Engineer: How does an antibody grip a small hydrophobic patch bordered by acidic side chains? That is the problem posed by this site on an ArnR1-like winged helix-turn-helix domain-containing protein from Myxococcota.

The target: MNGFADTQALPLLRLIVELRDADIPSNAVYLAAVSEYDHDAIDACLALLEAEQLICWSARGEQWTPTLRGLAIALNLPSFELGKPSFASSSSVKVA

The starting antibody Fv: VH: QVQLQHSGGGLEQPGGSLRISCAASGFTSNIPATSWVRQAPGKGLQWVSTIFTPVNKIHYADSVRGRFTVSRDTSKNMVYLQMNSLRVEDTALYYCVKGNPALDFWGQGTLVTVSS VL: DIQMTQSPATLSVSPGETVTLSCRASQSIRDLLAWYRHKAGQAPMILVSGASTRASGAPARFSGSGYGTEFTLTITSLQSEDFAVYYCLQYYSKVKTFGQGTKVEVK

Backbone model:
């Protein structure tokens, strides 16, 4: 699981939370359009975040939404300067 | 009743500058992208740029990169296209379009003419 | 940039006919393709997005299909307002591109 903690998925989770707070639906096409990532990277990051139960798909809203666990992890991340999440892995980000 | 109201436009000389604008009304606040699309006389549609909100990510067509700048005024629900170093080939009807991921809601356009 | 090539360039048909328009991408765009009808003197109207999803307000006679590089728009039972220019748009890339257009005109 260290790939999740030091890869592109945590910045994407924080973006999903930001869009939720702004009442903007998070879907793969929008996330690819506004991020540094291409579509394949977005799909891989979304699959990882879903597998870690940090986001879930809302069929009604046709969007990804953060879970309570996802929100907790996103709030522990440093505020972004562009392009560089930097943090050490911790047990608080591991699935029990 | 969704509306996209254009303003600005007109005649400029090559090398000149012009700003056109688009005011949105009647939308929910859920459309997080505004695009500019143009059509030169006798030609097809050409995408110019898109601004994504709230993140303010902007993409430009290569033909306008470095000459055109998109900006917005959130308090007025306005999007602007600043066109610098104008060329004759920039002559076109310019549409403001709201939509994501495709281009859904189109204004009626404003004409920009660049000639010496 | 991803080039979008439409065919035919011009199509001469009678009202009530069924037509199929083609759009080809220079590389895969998955299903991130939209179709527009553009009547002279009016703003373009979206007909289809996601290659096959009919847009709200688009008449049921429009249907799209395709994935990857090859896409079609089918118009059943052409109406008078359907004699217009049709454009495809790829929105896969951060740089969007339209095809050159297909003009559908009355025979």
């Amino acid at each position: 699981m260290n790939g999740f903690a030091d890869t592109q998925a945590l910045p994407l989770l924080r973006l999903i939370v930001e869009l939720r707070d702004a009442d903007i639906p998070s879907n793969a096409v929008y996330l690819a359009a506004v991020s540094e990532y291409d579509h394949d990277a977005i799909d891989a990051c979304l699959a990882l975040l879903e597998a870690e139960q940090l986001i879930c798909w809302s069929a009604r809203g046709e969007q990804w939404t953060p879970t309570l666990r996802g929100l907790a992890i996103a709030l522990n991340l440093p505020s972004f300067e562009l392009g560089k999440p930097s943090f050490a892995s911790s047990s608080s980000v591991k699935v029990a | 009743q969704v509306q996209l109201q254009h303003s600005g436009g007109g005649l400029e000389q090559p090398g000149g500058s012009l700003r056109i604008s688009c005011a949105a009304s009647g939308f929910t606040s859920n459309i997080p992208a505004t695009s500019w699309v143009r059509q030169a006389p006798g030609k097809g549609l050409q995408w110019v740029s898109t601004i994504f909100t709230p993140v303010n990510k902007i993409h430009y067509a290569d033909s306008v990169r470095g000459r055109f700048t998109v900006s917005r005024d959130t308090s007025k629900n306005m999007v602007y296209l600043q066109m610098n170093s104008l060329r004759v080939e920039d002559t076109a009807l310019y549409y403001c379009v709201k939509g994501n991921p495709a281009l859904d809601f189109w204004g009626q356009g404003t004409l920009v003419t660049v000639s010496s | 940039d991803i080039q979008m090539t439409q065919s035919p360039a011009t199509l001469s048909v009678s009202p009530g006919e069924t037509v199929t328009l083609s759009c080809r991408a220079s590389q895969s765009i998955r299903d991130l393709l939209a179709w527009y009808r553009h009547k002279a003197g009016q703003a373009p109207m979206i007909l289809v997005s996601g290659a096959s999803t009919r847009a709200s307000g688009a008449p049921a006679r429009f249907s799209g299909s395709g994935y990857g590089t090859e896409f079609t728009l089918t118009i059943t039972s052409l109406q008078s307002e359907d004699f217009a220019v049709y454009y495809c748009l790829q929105y896969y890339s951060k740089v969007k591109t339209f095809g050159q257009g297909t003009k559908v005109e009355v025979k």

Analyst: All the structures and outcomes here are computed, with none measured at the bench. Numbering runs sequentially along each chain, not by an antibody scheme. Residues without a chain label belong to the target.

Engineer: The first step combines heavy-chain P54→W, K57→W and N100→Y with light-chain Y92→N. The proline touches A22 and I24, the lysine V34 and E36, the asparagine Y30, and the tyrosine H39.

Analyst: Predicted affinity is far lower than at the start. No reliable binding arrangement emerges. Three added aromatic side chains may crowd the site, but none can be blamed individually.

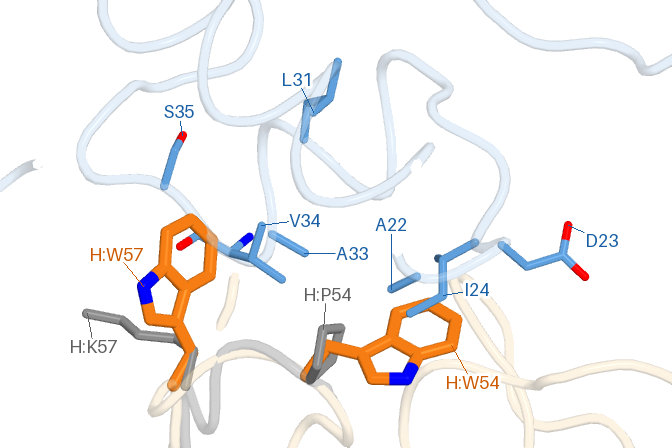
Heavy-chain K57→W and P54→W overlaid on the earlier pose near A22, I24 and V34, with old side chains gray, new ones orange and target residues blue. These views use one predicted model apiece and draw its polar contacts as dashes; the discussion ignores those that don't recur across predictions.

Engineer: What about heavy-chain F52→I and K57→N with light-chain R30→K and Y92→E? The phenylalanine rests against Y30, A33 and V34, while the arginine touches H39 and forms salt bridges with D40 and D43.

Analyst: This comes out far behind in the prediction, with its placement uncertain. Losing a ring at the hydrophobic patch could hurt, as could bringing glutamate toward the acidic border.

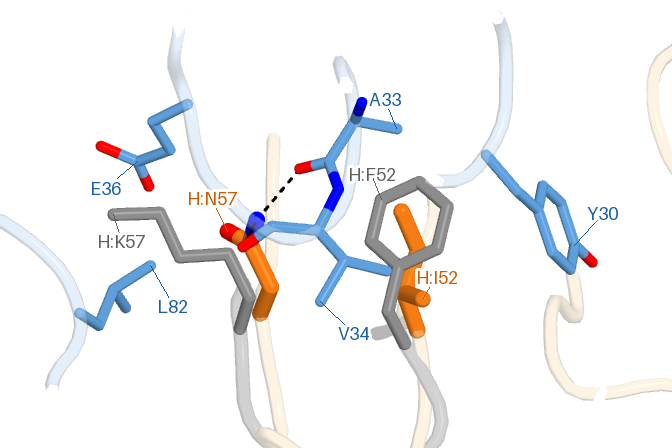
Heavy-chain F52→I and K57→N beside Y30, A33, V34 and E36.

Engineer: Suppose we take heavy-chain F52→R, K57→L and N100→D with light-chain Y92→W, again changing partners of Y30, V34 and H39.

Analyst: It is far inferior by the score, and its contacts cannot be trusted. Burying arginine's charge against a nonpolar surface is one plausible cost.

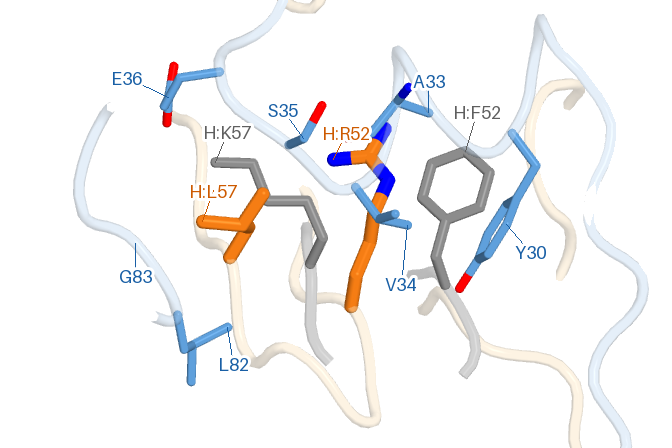
Heavy-chain K57→L and F52→R near Y30, V34 and E36.

Engineer: How do heavy-chain P32→S and P54→K fare? Both prolines touch I24, with the first also meeting Y30 and the second A22.

Analyst: Predicted affinity is about unchanged, so the start remains the current lead. Serine hydrogen-bonds to Y30, while lysine bonds to the A22 backbone and touches I24. However, heavy-chain T53 loses its backbone bond to Y30, and light-chain R30 leaves H39. The gains and losses may cancel.

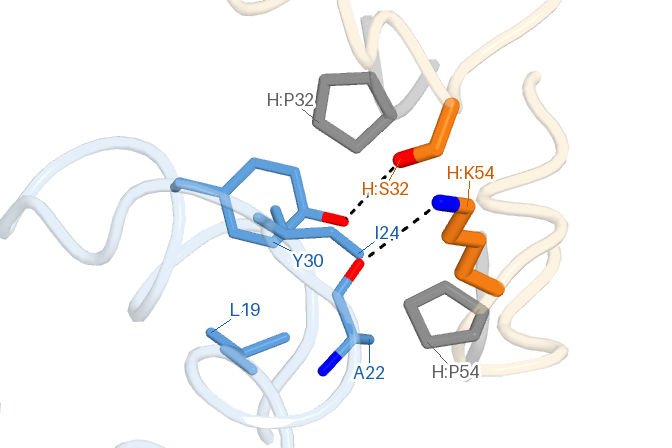
Heavy-chain P54→K and P32→S with A22, I24 and Y30.

Engineer: And heavy-chain F52→K, at the hydrophobic patch, with light-chain L32→R, where leucine leans on V29?

Analyst: The modelled interface deteriorates sharply, leaving no dependable pose. Both substitutions put charge where nonpolar groups meet, probably making it costly to shed water.

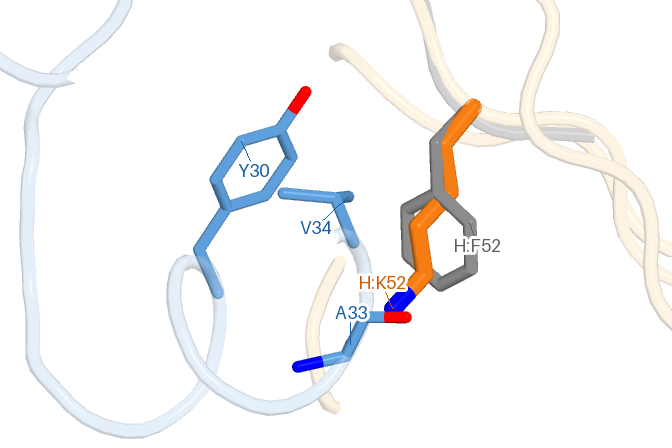
Heavy-chain F52→K overlaid on the earlier pose by Y30, A33 and V34.

Engineer: What if those same positions take heavy-chain F52→M and light-chain L32→T?

Analyst: Predicted affinity is much lower. Methionine still reaches Y30, A33 and V34, but threonine only grazes V29 and H39. Despite new contacts with N27 and A33 elsewhere, heavy-chain P54 leaves A22 and the hold on H39 loosens. A flexible chain may replace a flat ring poorly, though threonine could also be responsible.

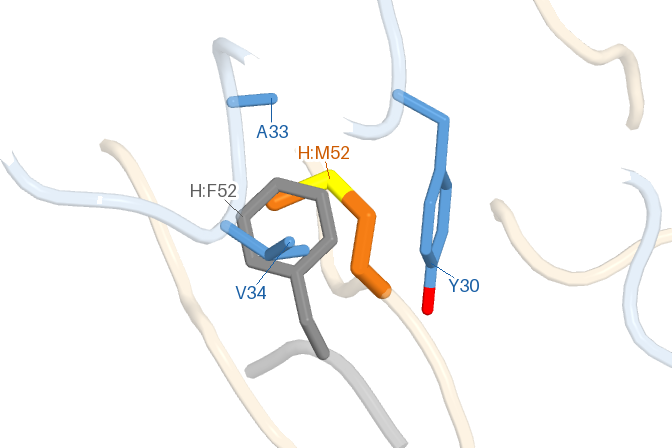
Heavy-chain F52→M against Y30, A33 and V34.

Engineer: Consider heavy-chain T53→S with light-chain L32→Q and K94→R. The threonine's backbone bonds to Y30, the leucine meets V29, and the lysine bonds to the backbone of A32 and Y37.

Analyst: That lands far behind in the prediction. Two of the substitutions are conservative, but without a credible pose the cause stays unclear.

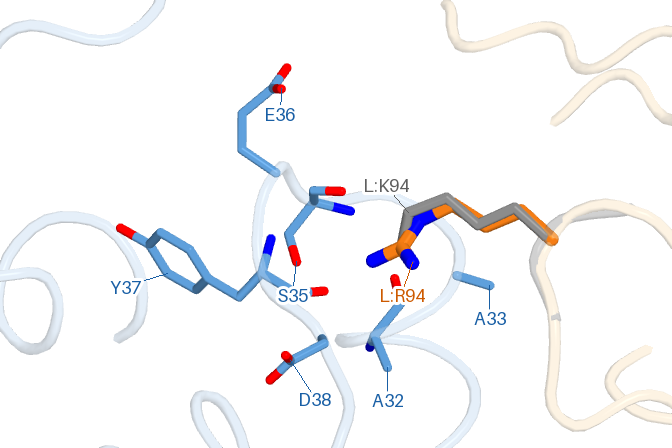
Light-chain K94→R overlaid on the earlier pose near A32 and Y37.

Engineer: This step joins heavy-chain F52→M and P101→Q to light-chain L32→F and Y92→K. The proline and leucine share V29, while the two original aromatics cover the patch and H39.

Analyst: By the score it is far inferior, and the antibody has no clear placement. Disturbing several packing contacts together may be too much.

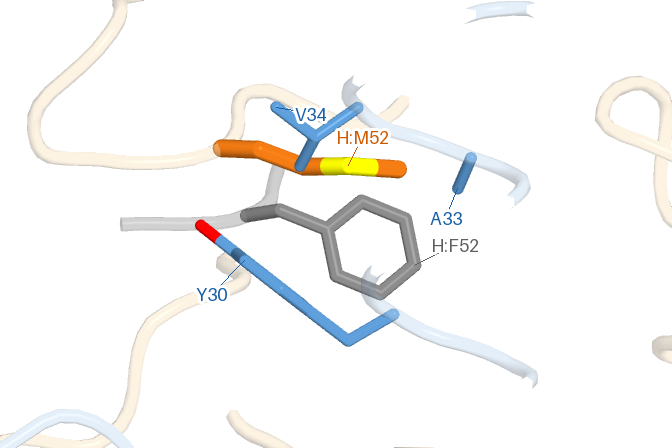
Heavy-chain F52→M shown with Y30, A33 and V34.

Engineer: What happens with heavy-chain N30→K and N100→G plus light-chain L32→D and K94→R? The first asparagine skims D23 and the second touches Y30. The light-chain pair meets V29 and the target backbone.

Analyst: Predicted affinity is lower. The new lysine only brushes A22, glycine makes no lasting contact, and aspartate stays against V29. Arginine bonds to the backbone of S35 and Y37 instead of A32 and Y37. That shift or the lost Y30 packing might account for it.

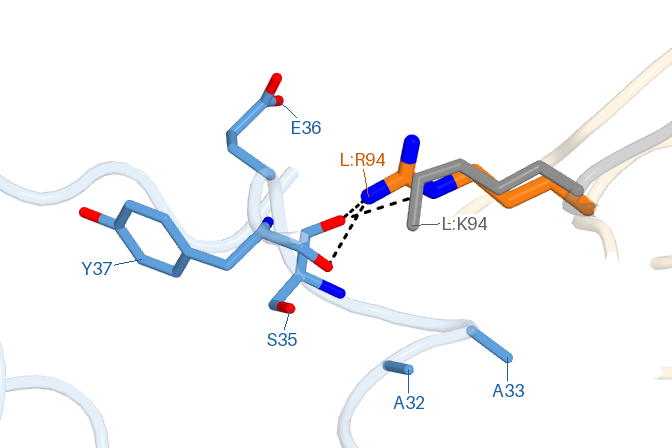
Light-chain K94→R beside A32, S35 and Y37.

Engineer: And heavy-chain F52→L with light-chain R30→P, L32→M and K94→F? The originals engage the patch, the aspartates, V29 and the target backbone, respectively.

Analyst: The modelled interface deteriorates greatly, with no trustworthy geometry. Proline cannot supply arginine's salt bridges, nor phenylalanine lysine's hydrogen bonds, which probably contributes.

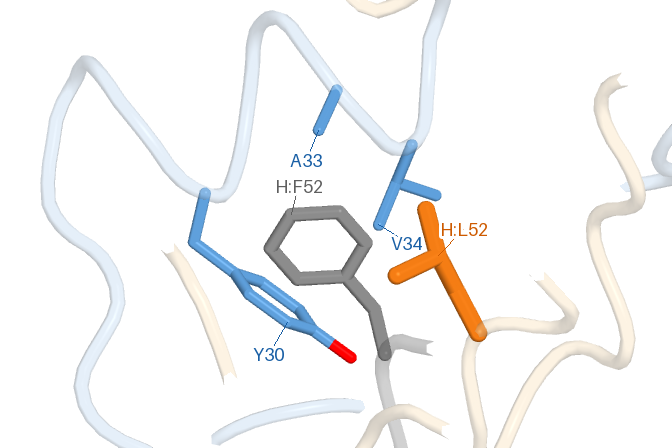
Heavy-chain F52→L near Y30, A33 and V34.

Engineer: Still from the start, take heavy-chain P32→Y, P54→K and N100→G with light-chain L32→D. Between them, the old residues touch A22, I24, V29 and Y30.

Analyst: This comes out ahead in the prediction, and all four substitutions enter the current lead. Tyrosine spans I24, P25 and Y30, lysine lies against A22, and glycine and aspartate make only faint contact. Heavy-chain V55 moves from V34 to E18 and I24, and heavy-chain P101 gains Y30. The heavy-chain T53 bond to Y30 and heavy-chain K57 salt bridge to E36 disappear. Tyrosine's broad ring is a tempting explanation, since the other three appear earlier without a gain, but no variant isolates it.

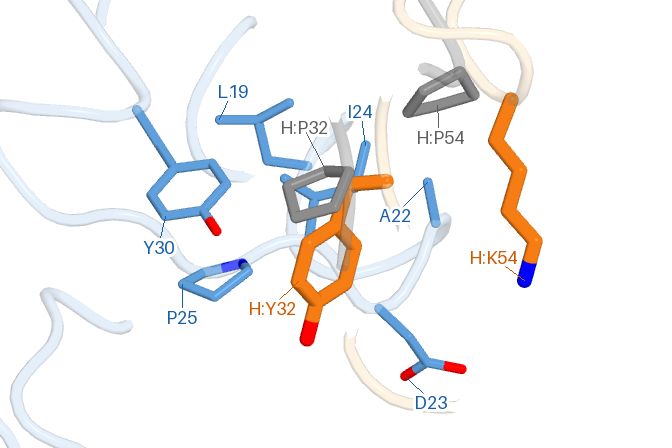
Heavy-chain P32→Y and P54→K with A22, I24, P25 and Y30.

Engineer: On that lead, what do heavy-chain I58→T and light-chain S93→L and V95→P do? None of the originals touches the target consistently.

Analyst: The modelled interface improves, so all three carry forward. Threonine just reaches L82, leucine skims D38, and proline has no steady partner. Heavy-chain H59 gains hydrogen bonds to E36 and the V34 backbone, plus contact with S35. Meanwhile heavy-chain F52 loses Y30, and light-chain K94 loses a salt bridge it makes with E36 in the preceding lead. The benefit may be indirect, through loop shape.

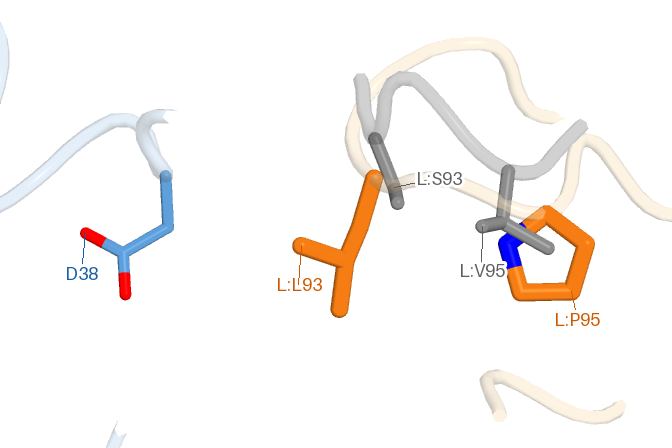
Light-chain S93→L and V95→P near D38, with the old binder overlaid on the new pose.

Engineer: What about reverting with light-chain L93→S and adding light-chain K96→H? The leucine hardly meets D38, and the lysine has no regular contact.

Analyst: Predicted affinity is higher, making this the current lead. Neither new residue holds the target, but heavy-chain F52 regains Y30 while heavy-chain H59 lets go of S35. The antibody may sit better on the patch, though the contacts do not show why.

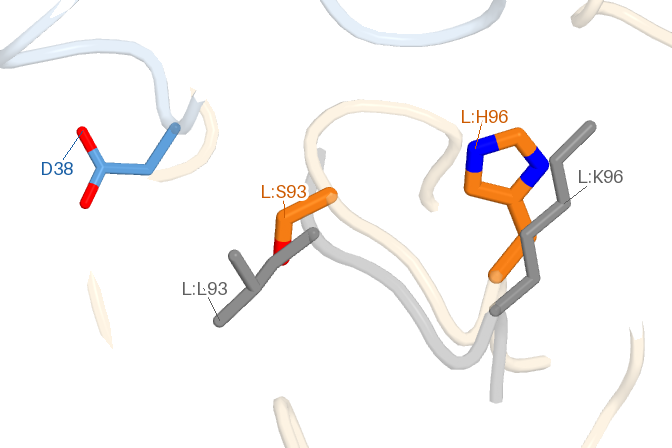
Light-chain L93→S and K96→H shown with D38.

Engineer: Now take heavy-chain F52→I, V55→Y, K57→N and H59→P. The first three cover the surface around I24, Y30 and V34. The histidine bonds to E36 and the backbone of A33 and V34.

Analyst: It falls far behind the current lead in the prediction, with no settled pose. Proline cannot make histidine's bonds and may distort a loop that also loses its phenylalanine ring.

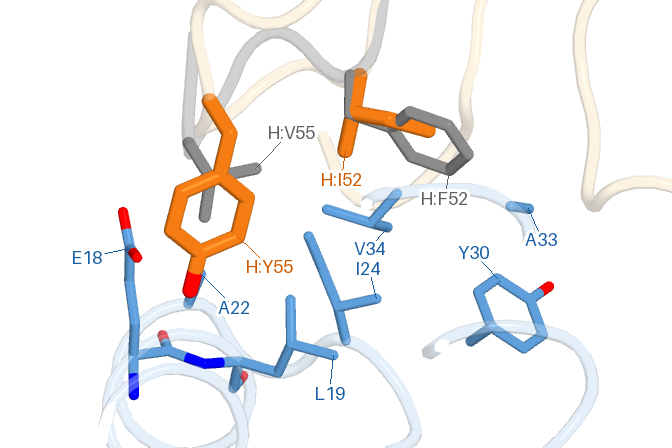
Heavy-chain V55→Y and F52→I overlaid on the earlier pose near E18, I24, Y30 and V34.

Engineer: How about light-chain R30→M, D32→G and Y92→P? Arginine pairs with D43, aspartate grazes V29 and H39, and tyrosine holds H39 through packing and a backbone hydrogen bond.

Analyst: The variant is far inferior by the score, and its contacts are uncertain. Methionine lacks the charge, and proline lacks both the aromatic ring and a backbone NH, so this edge of the interface plausibly comes loose.

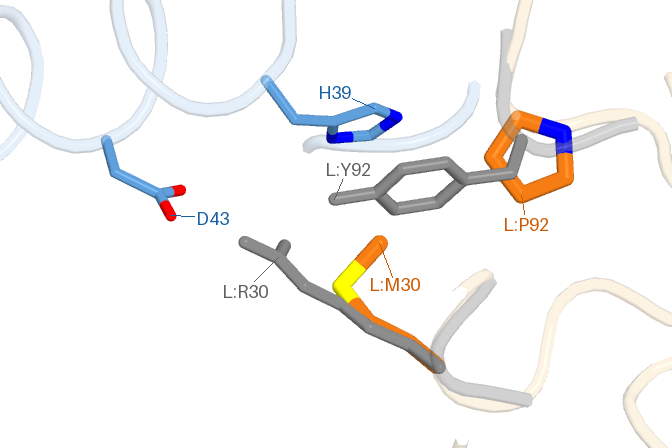
Light-chain Y92→P and R30→M overlaid on the earlier pose beside H39 and D43.

Engineer: And heavy-chain Y32→H with light-chain D32→N? The tyrosine covers I24, P25 and Y30, and the aspartate sits at the fringe of V29 and H39.

Analyst: The prediction is about level, and the current lead stays. Both replacements keep the same contacts, suggesting that a smaller ring can serve and that the aspartate's charge is dispensable.

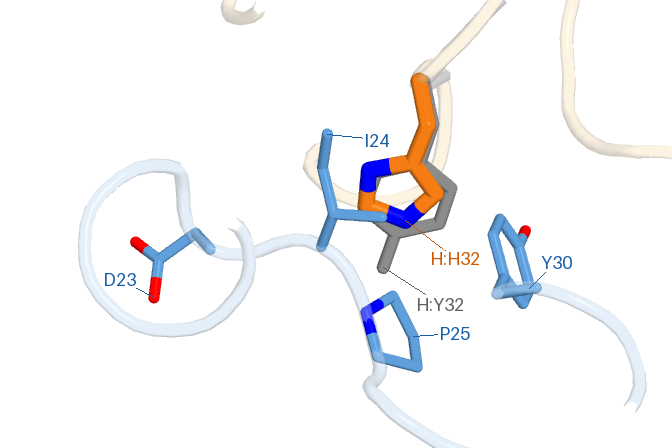
Heavy-chain Y32→H against I24, P25 and Y30.

Engineer: What of heavy-chain K54→I and H59→V with light-chain K94→A? The first lysine touches A22, the histidine bonds to A33, V34 and E36, and the second lysine now bonds to the backbone of A32, A33 and S35.

Analyst: Predicted affinity is far lower, and no convincing complex forms. Valine and alanine side chains cannot hydrogen-bond, so the likely cost is losing the grip on the end of that helix.

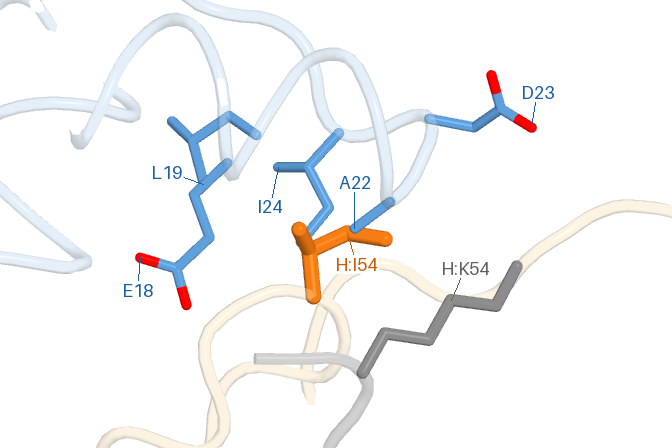
Heavy-chain K54→I overlaid on the earlier pose near A22 and I24.

Engineer: Which design is best overall?

Analyst: The lead from the light-chain L93→S and K96→H step, which is far ahead of the start in the prediction and has a confidently modelled interface. It carries heavy-chain P32→Y, P54→K, I58→T and N100→G, with light-chain L32→D, V95→P and K96→H.

Its sequence: VH: QVQLQHSGGGLEQPGGSLRISCAASGFTSNIYATSWVRQAPGKGLQWVSTIFTKVNKTHYADSVRGRFTVSRDTSKNMVYLQMNSLRVEDTALYYCVKGGPALDFWGQGTLVTVSS VL: DIQMTQSPATLSVSPGETVTLSCRASQSIRDDLAWYRHKAGQAPMILVSGASTRASGAPARFSGSGYGTEFTLTITSLQSEDFAVYYCLQYYSKPHTFGQGTKVEVK

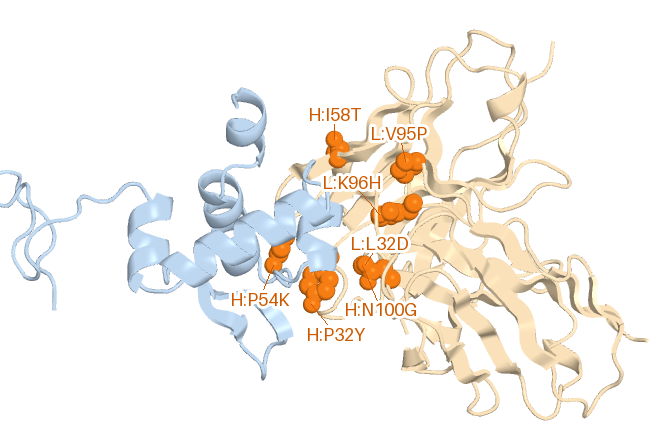
The final complex, with the target pale blue, the binder pale orange and side chains that differ from the start as orange spheres.

Engineer: So what does this target want from a binder?

Analyst: The predictions favor rings over the hydrophobic patch: phenylalanine at heavy-chain 52 against Y30, A33 and V34, and tyrosine or histidine at heavy-chain 32 across I24, P25 and Y30. Heavy-chain K54, V55, K57 and P101 and light-chain Y91 complete the packing.

Around the patch, they favor hydrogen-bond donors at heavy-chain H59 and light-chain K94 for the backbone from A32 to S35, light-chain Y92 against H39, and positive light-chain R30 opposite D43. Positions with little direct contact are worth varying, since they may help seat these residues.

They argue against putting charge on the central patch or stripping those donors. Every variant replacing heavy-chain F52 or light-chain Y92 falls far behind in the prediction, though always alongside other substitutions, so keeping both is prudent even with their separate contributions unknown.